Engineer: The target is the bacterial transcription elongation factor GreA, with this sequence: MEFITPEDQSRIQARLDELHHNRTDIKERIAAAREQGDLKENAEYHAMRERQGMEEAEIKRLEEKLQNAQVTDNVEKPDDMVFLGSVVVLKDLSDDSSDLYKLVGTASGSFDADEIEVTASSPMGEALMKARVGETVKVDLPKGVKRFEIVEMRG

The starting minibinder is: MTIEEINERIRRLAAQNTDADRFLEEAEELLAELAREGVITEEQREKMAKRVKVYRINQWPAFEEKRRQ

Here is the predicted structure of the unmutated complex.
Amino acid sequence: MEFITPEDQSRIQARLDELHHNRTDIKERIAAAREQGDLKENAEYHAMRERQGMEEAEIKRLEEKLQNAQVTDNVEKPDDMVFLGSVVVLKDLSDDSSDLYKLVGTASGSFDADEIEVTASSPMGEALMKARVGETVKVDLPKGVKRFEIVEMRG
Amino acid sequence: MTIEEINERIRRLAAQNTDADRFLEEAEELLAELAREGVITEEQREKMAKRVKVYRINQWPAFEEKRRQ
């Protein structure tokens, strides 16, 4: 189960609408290319077939994402789910130490901050995104695997 | 030396190194020296060291890119 915001849902739906619109155009262009003659030497035909395949795969992926996700708004979204900007207490299960972490888009490079900054694009940030309080996340690091428990949400 | 100057030196160490482990070693050595000189407390050294370890993880894509060049 994955949670998305109404804005995320709208963005995905808009992309789906665009792709569904493209379907007709691509189908027509394939048909037109086919009518031009020799299909084995028809570059337009082969390019359109490749584009069709790629766009159909994207449609399937986005439809599955919407089907497997639960939409929350800002007022009613789960308050125990980690998002960009969330501040959480993580327990390092290797030594049971706990620290305060903040999920950010870009780390400030401030090494004296009260919150340890984790970028969403890092291996640790990817493991934390959309996880919930009480879950244990597994982070694959170059020096081995670390496991963290999400103990509580502080913001 | 101010805390911001220390932060800047650590950021510079990350930018100058192509090896994430070497960056971590150099940053930890810097912090240890500053603590011995009384520039930061041992509590500050421990706090900053922890953030450096996570910063290394944050910068992992950048280190990988430099190693491929």

Analyst: All structures and binding effects here are computed, not measured, and may be mistaken.

Engineer: The first variant changes the binder from R to F at position 12, A to D at position 15 and N to S at position 17. Does that tend to improve or spoil predicted binding?

Analyst: It improves it greatly. Binder R12 and A15 have no steady partners, whereas F12 rests against target M54 and A57, and D15 forms a salt bridge with target R61. Position 17 stays out of contact. Binder E4 and E8 also gain salt bridges to target R15, and E5 to target R51. The binder's first helix seems to gain a hold on the target's helices, though the credit is shared. This becomes the running best.

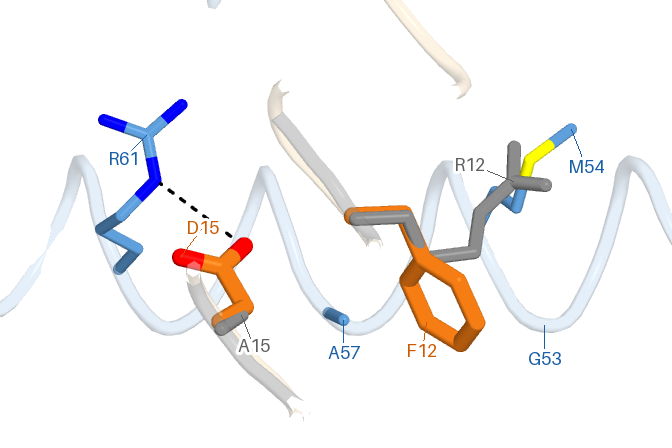
R to F at position 12 and A to D at position 15, with the old binder overlaid on the new pose, old side chains gray, new ones orange, and target G53, M54, A57 and R61 blue. Here and below, any dashes link polar atoms that lie close in one sampled model; a bond that most other predictions lack is treated as absent in the text.

Engineer: Up, down or flat: predicted binding after E to L at position 8?

Analyst: Up. Binder E8 pairs with target R15 and R51 but also lies near the negative E55 and E58. Leucine instead lies against target R51 and M54, probably relieving repulsion while adding nonpolar contact. The replacement is carried forward.

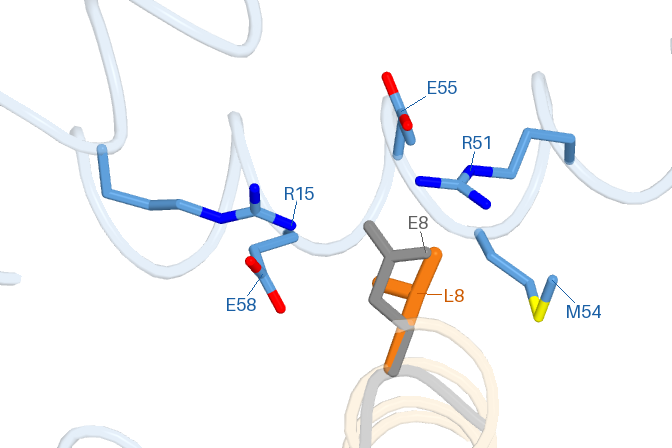
E to L at position 8, with target R15, R51, M54, E55 and E58.

Engineer: For K to F at position 47, which way does modelled binding move?

Analyst: Neither way, appreciably. Binder K47, in the third helix, hydrogen-bonds to the backbone of target D112 and forms a salt bridge with D114. Phenylalanine exchanges these for contact with target D112 and A113, apparently an even trade. The running best keeps lysine.

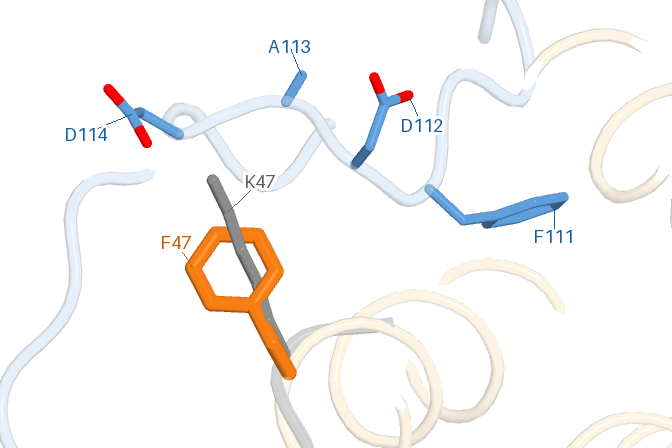
K to F at position 47, with target F111, D112, A113 and D114.

Engineer: Claim: a variant with I to K at position 10, D to N at position 21 and R to V at position 51 is predicted to bind about as well as the running best. True or false?

Analyst: False; it is predicted to bind far worse and is dropped. In the running best, binder I10 and R51 touch target F111, R51 also reaches target I116 and the backbone of A113 and D114, and binder D21 pairs with target K143. The variant cannot be placed reliably, so its contacts are unknown.

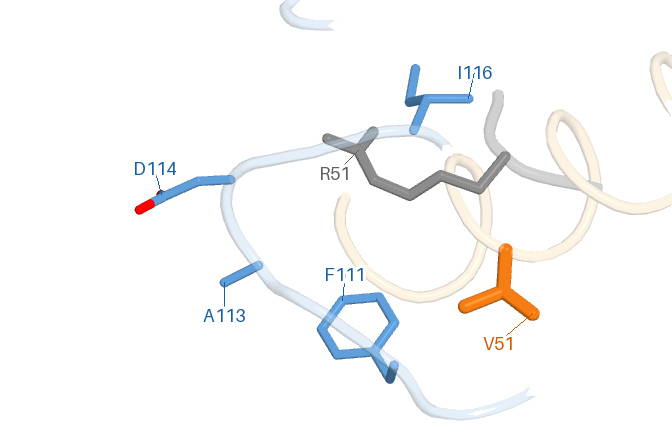
R to V at position 51, with target F111, A113, D114 and I116.

Engineer: Does D to E at position 21 tend to improve or spoil binding?

Analyst: It seems to do neither in the prediction. The longer side chain, on the binder's second helix, keeps the salt bridge with target K143 and adds some packing there, without evident benefit. The running best is unchanged.

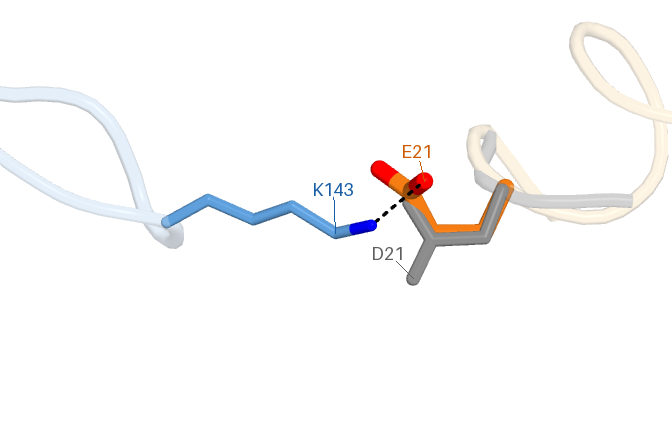
D to E at position 21, with target K143.

Engineer: Up, down or flat after D to E at position 21, I to D at position 57 and W to R at position 60?

Analyst: Predicted binding is up, and all three are carried forward. Binder D21, I57 and W60 engage target K143, L141 and P142 respectively, while E21, D57 and R60 only graze K143, S122 and P142. These contacts do not explain the gain. Since E21 alone changes little, the other replacements or the combination probably matter.

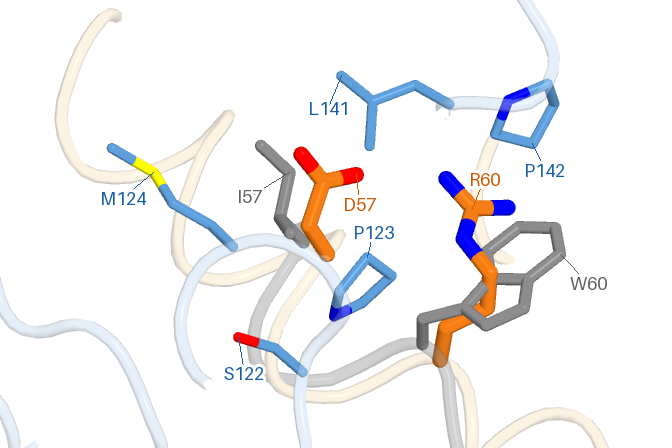
I to D at position 57 and W to R at position 60, with target S122, L141 and P142.

Engineer: Give the direction of any change for D to Q at position 15, M to Y at position 48 and V to F at position 54.

Analyst: Steeply downward in predicted binding, so the running best stays. Binder D15 pairs with target R61, M48 touches target F111, and V54 touches target I116. No dependable arrangement emerges for the variant. Lost charge pairing or crowding by the aromatic rings could contribute, but both are conjecture.

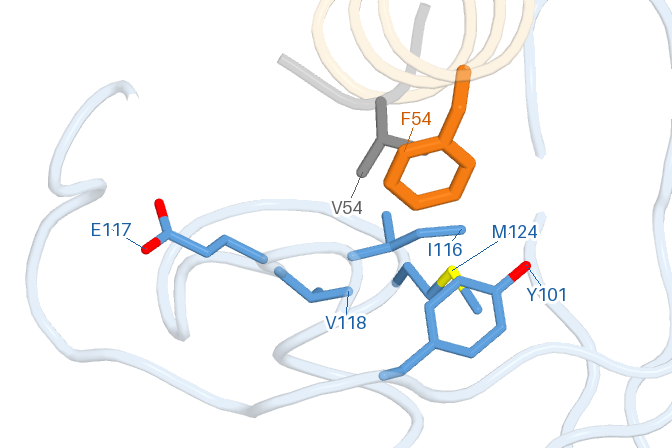
V to F at position 54, with target Y101, I116, V118 and M124.

Engineer: Claim: M to V at position 48, R to V at position 51 and N to E at position 58 leave binding about equal. True or false?

Analyst: False; computed binding is far worse, and the variant is set aside. Both valines still touch target F111, but binder position 51 loses target I116 and the backbone hydrogen bonds to A113 and D114. At binder position 58, glutamate keeps target V118 and T119 and gains a bond to S122, but loses the E117 backbone. Binder K47 also loses its polar links. Together, this suggests a loosened hold on the target loop around F111.

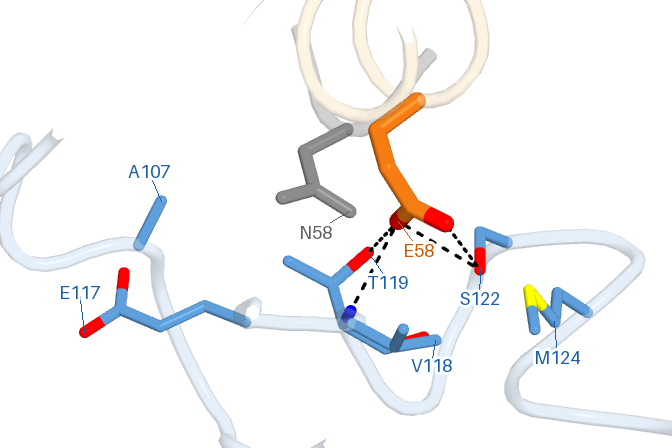
N to E at position 58, with target E117, V118, T119 and S122.

Engineer: Is I to K at position 10, by itself, expected to improve or spoil binding?

Analyst: It is expected to spoil it badly, so isoleucine stays. Lysine still reaches target F111, but binder N7 loses its packing there and its hydrogen bond to target D112, and binder I3 also leaves D112. New contacts elsewhere do not compensate. A charge is probably poorly tolerated beside that aromatic ring.

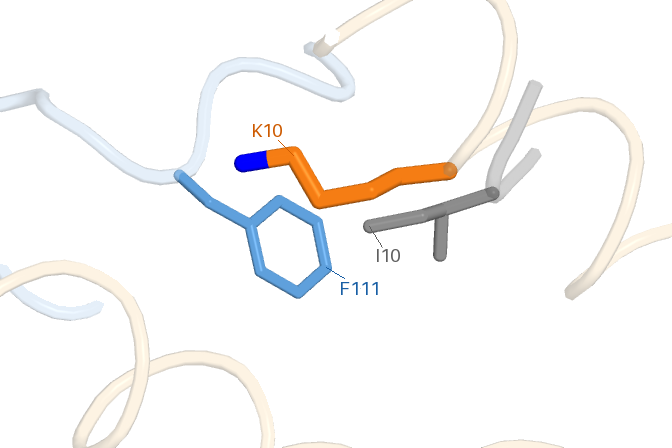
I to K at position 10, with target F111.

Engineer: Up, down or flat after E to R at position 5, F to Y at position 12 and R to K at position 51?

Analyst: Predicted binding is down, and none is kept. Binder position 5 goes from a salt bridge with target R51 to a like charge beside it. Tyrosine preserves the contacts with target M54 and A57. Lysine retains target F111, I116 and the A113 backbone, but misses D114. The bridge from binder D15 to target R61 also disappears. Poorer charge matching and hydrogen bonding are plausible causes.

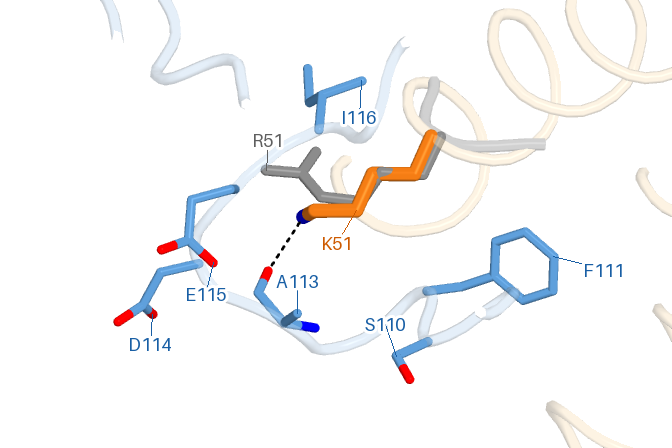
R to K at position 51, with target F111, A113, D114 and I116.

Engineer: Which direction does binding take with K to Y at position 50, R to Y at position 51 and Y to L at position 55?

Analyst: Sharply downward, as modelled. Binder position 50 trades its salt bridge with target D99 for a hydrogen bond to Y101. Position 51 bonds to target E117 instead of A113 and D114. Leucine at 55 keeps target F111 but loses A107 and G109, and binder N58 lets go of target E117 and V118. The new bonds apparently cannot replace the old fit, and the running best stands.

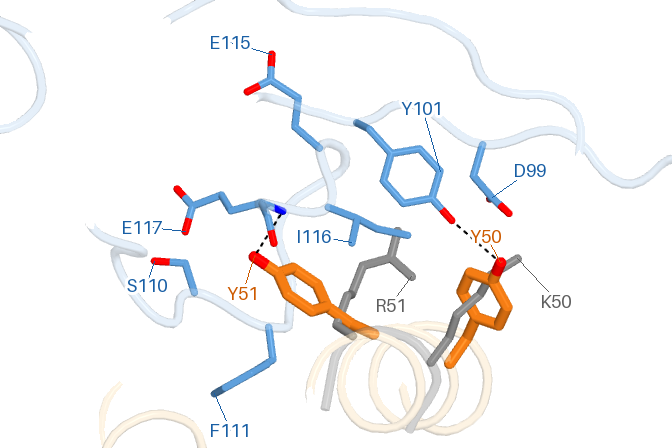
R to Y at position 51 and K to Y at position 50, with target D99, Y101, F111, I116 and E117.

Engineer: Claim: I to E at position 10, R to L at position 51 and V to F at position 52 make little difference. True or false?

Analyst: False; predicted binding is far worse, and the variant is discarded. Each original side chain touches target F111. The variant's placement is too uncertain to read, but adding charge and bulk around that ring while removing arginine's hydrogen bonds could disrupt the fit.

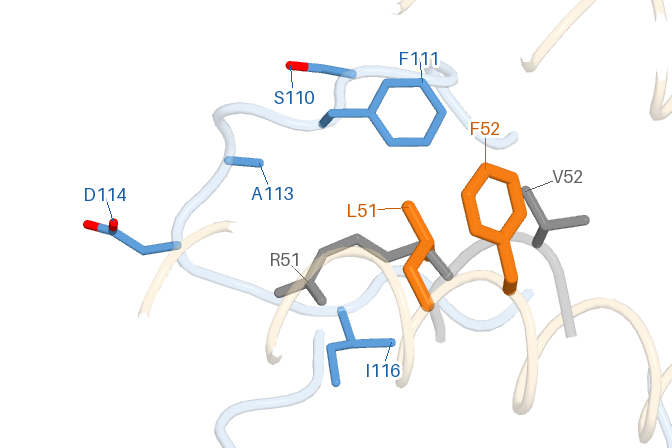
R to L at position 51 and V to F at position 52, with target F111, A113, D114 and I116.

Engineer: Does A to P at position 20 tend to help or harm predicted binding?

Analyst: It seems to do neither. This position in the binder's second helix has no lasting target contact with either side chain. Binder R11 gains some packing against target E58, to no clear effect. Alanine stays.

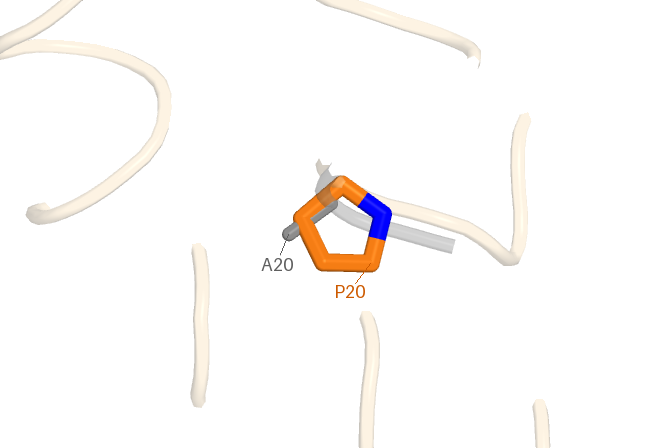
A to P at position 20, with no target residue near enough to draw.

Engineer: Up, down or flat after E to H at position 4, M to A at position 48 and V to H at position 54?

Analyst: Far down in computed binding, so none is adopted. Binder position 4 has no steady partner either way, and alanine at 48 still touches target F111. Histidine at 54 adds target Y101 and M124 to the existing I116 contact, while binder L8 loses target R51. The contacts alone hardly explain so large a drop. Alanine may cover the ring less fully, or polar histidine may suit its nonpolar neighbors poorly.

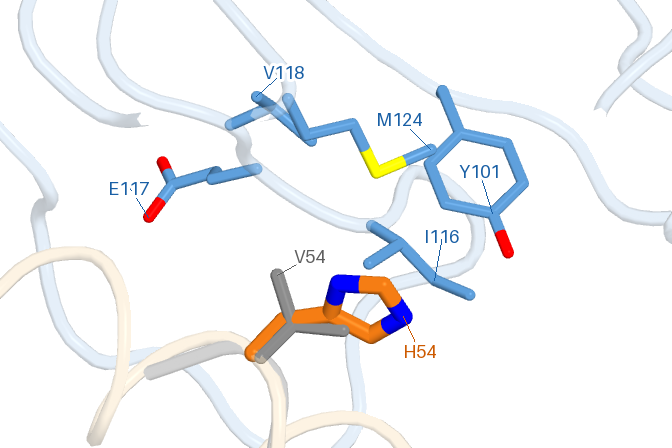
V to H at position 54, with target Y101, I116 and M124.

Engineer: For R to V at position 9, R to D at position 51 and D to A at position 57, what is the direction?

Analyst: Downward: predicted binding deteriorates greatly, and the running best remains. Binder R9 pairs with target E50 and lies against M54, while binder D57 only brushes target S122. The variant has no trustworthy bound structure. Replacing binder R51 with aspartate would put a negative charge by target D112 and D114, a possible but unisolated cause.

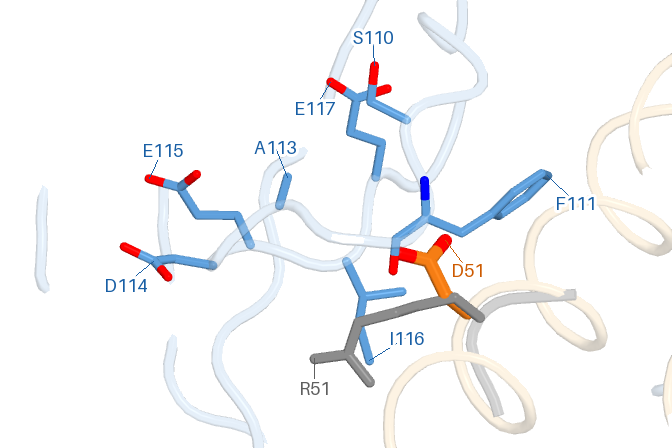
R to D at position 51, with target F111, A113, D114, E115 and I116.

Engineer: Claim: F to R at position 12 leaves binding about equal to the running best. True or false?

Analyst: False; it is predicted to bind worse, so phenylalanine stays. Restoring arginine removes the contacts with target M54 and A57 and supplies no steady alternative. Binder E5 loses its bridge to target R51, and L8 loses target R51 and M54. This isolates a contribution from binder F12, which probably steadies its neighbors on the target.

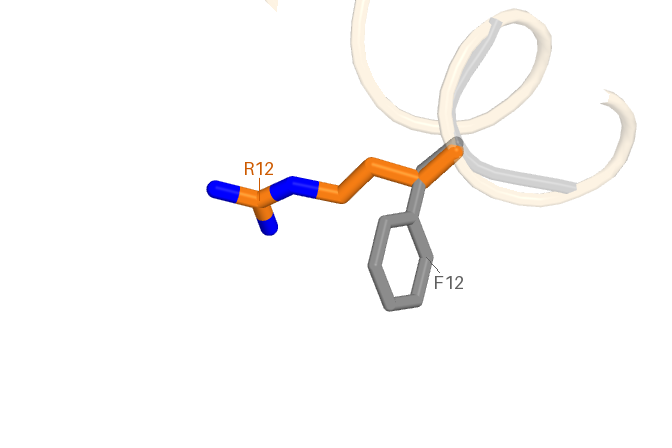
F to R at position 12, with the old binder overlaid on the new pose and no target residue near enough to draw.

Engineer: Do F to S at position 12, V to M at position 54 and Y to K at position 55 tend to improve or spoil binding?

Analyst: They spoil it severely in the prediction and are not kept. Serine retains target M54 but loses A57, and lysine retains target F111 but loses A107 and G109. Methionine extends beyond target I116 to V118 and M124. Losing the aromatic surfaces probably hurts, though the effects cannot be separated.

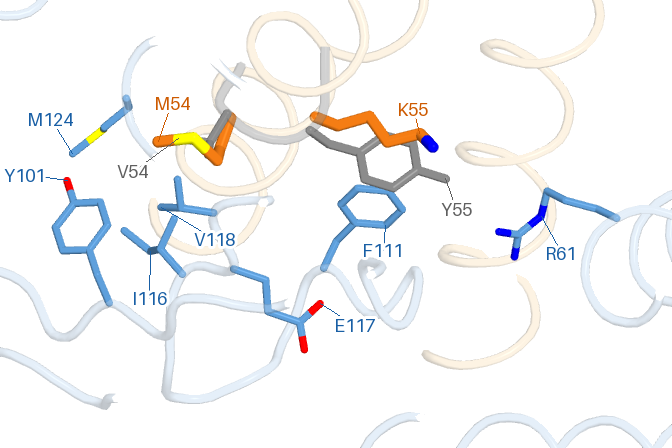
V to M at position 54 and Y to K at position 55, with target F111, I116, V118 and M124.

Engineer: Which design is best overall?

Analyst: The one carrying L8, F12, D15, S17, E21, D57 and R60. It is predicted to bind far better than the start, with a confidently modelled interface. Its sequence is: MTIEEINLRIRFLADQSTDAERFLEEAEELLAELAREGVITEEQREKMAKRVKVYRDNQRPAFEEKRRQ

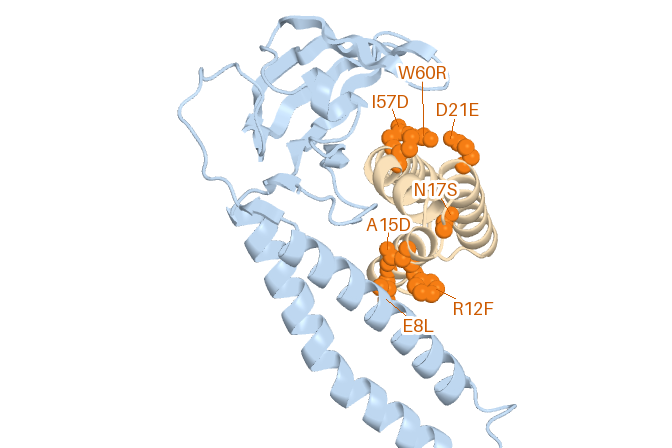
The whole final complex, with the target pale blue, the binder pale orange and side chains that differ from the start as orange spheres.

Engineer: What does this target want from a binder?

Analyst: The predictions favor a nonpolar surround for target F111, supplied by binder I10, M48, V52 and Y55. Beside it, they favor arginine at binder position 51, which combines packing with hydrogen bonds to the loop backbone. Every variant replacing it fares worse, though always alongside other replacements. Along the target's strands, the best design keeps positive K50 by target D99, compact V54 on target I116, and the N58 amide bonded to target E117 and T119, none tested singly.

On the target's helices, the predictions favor hydrophobic side chains at binder positions 8 and 12 against target M54, each supported by a single replacement. Complementary charges border them: binder E5, R9 and D15 face target R51, E50 and R61. Binder positions 20, 21 and 47 tolerate the single replacements tried, and 57 and 60 need not be hydrophobic. The clearest things to avoid are lysine at binder position 10, arginine at 12 and glutamate at 8. Less directly, the predictions argue against trimming the cover around target F111 or giving up the hydrogen bonds to its loop.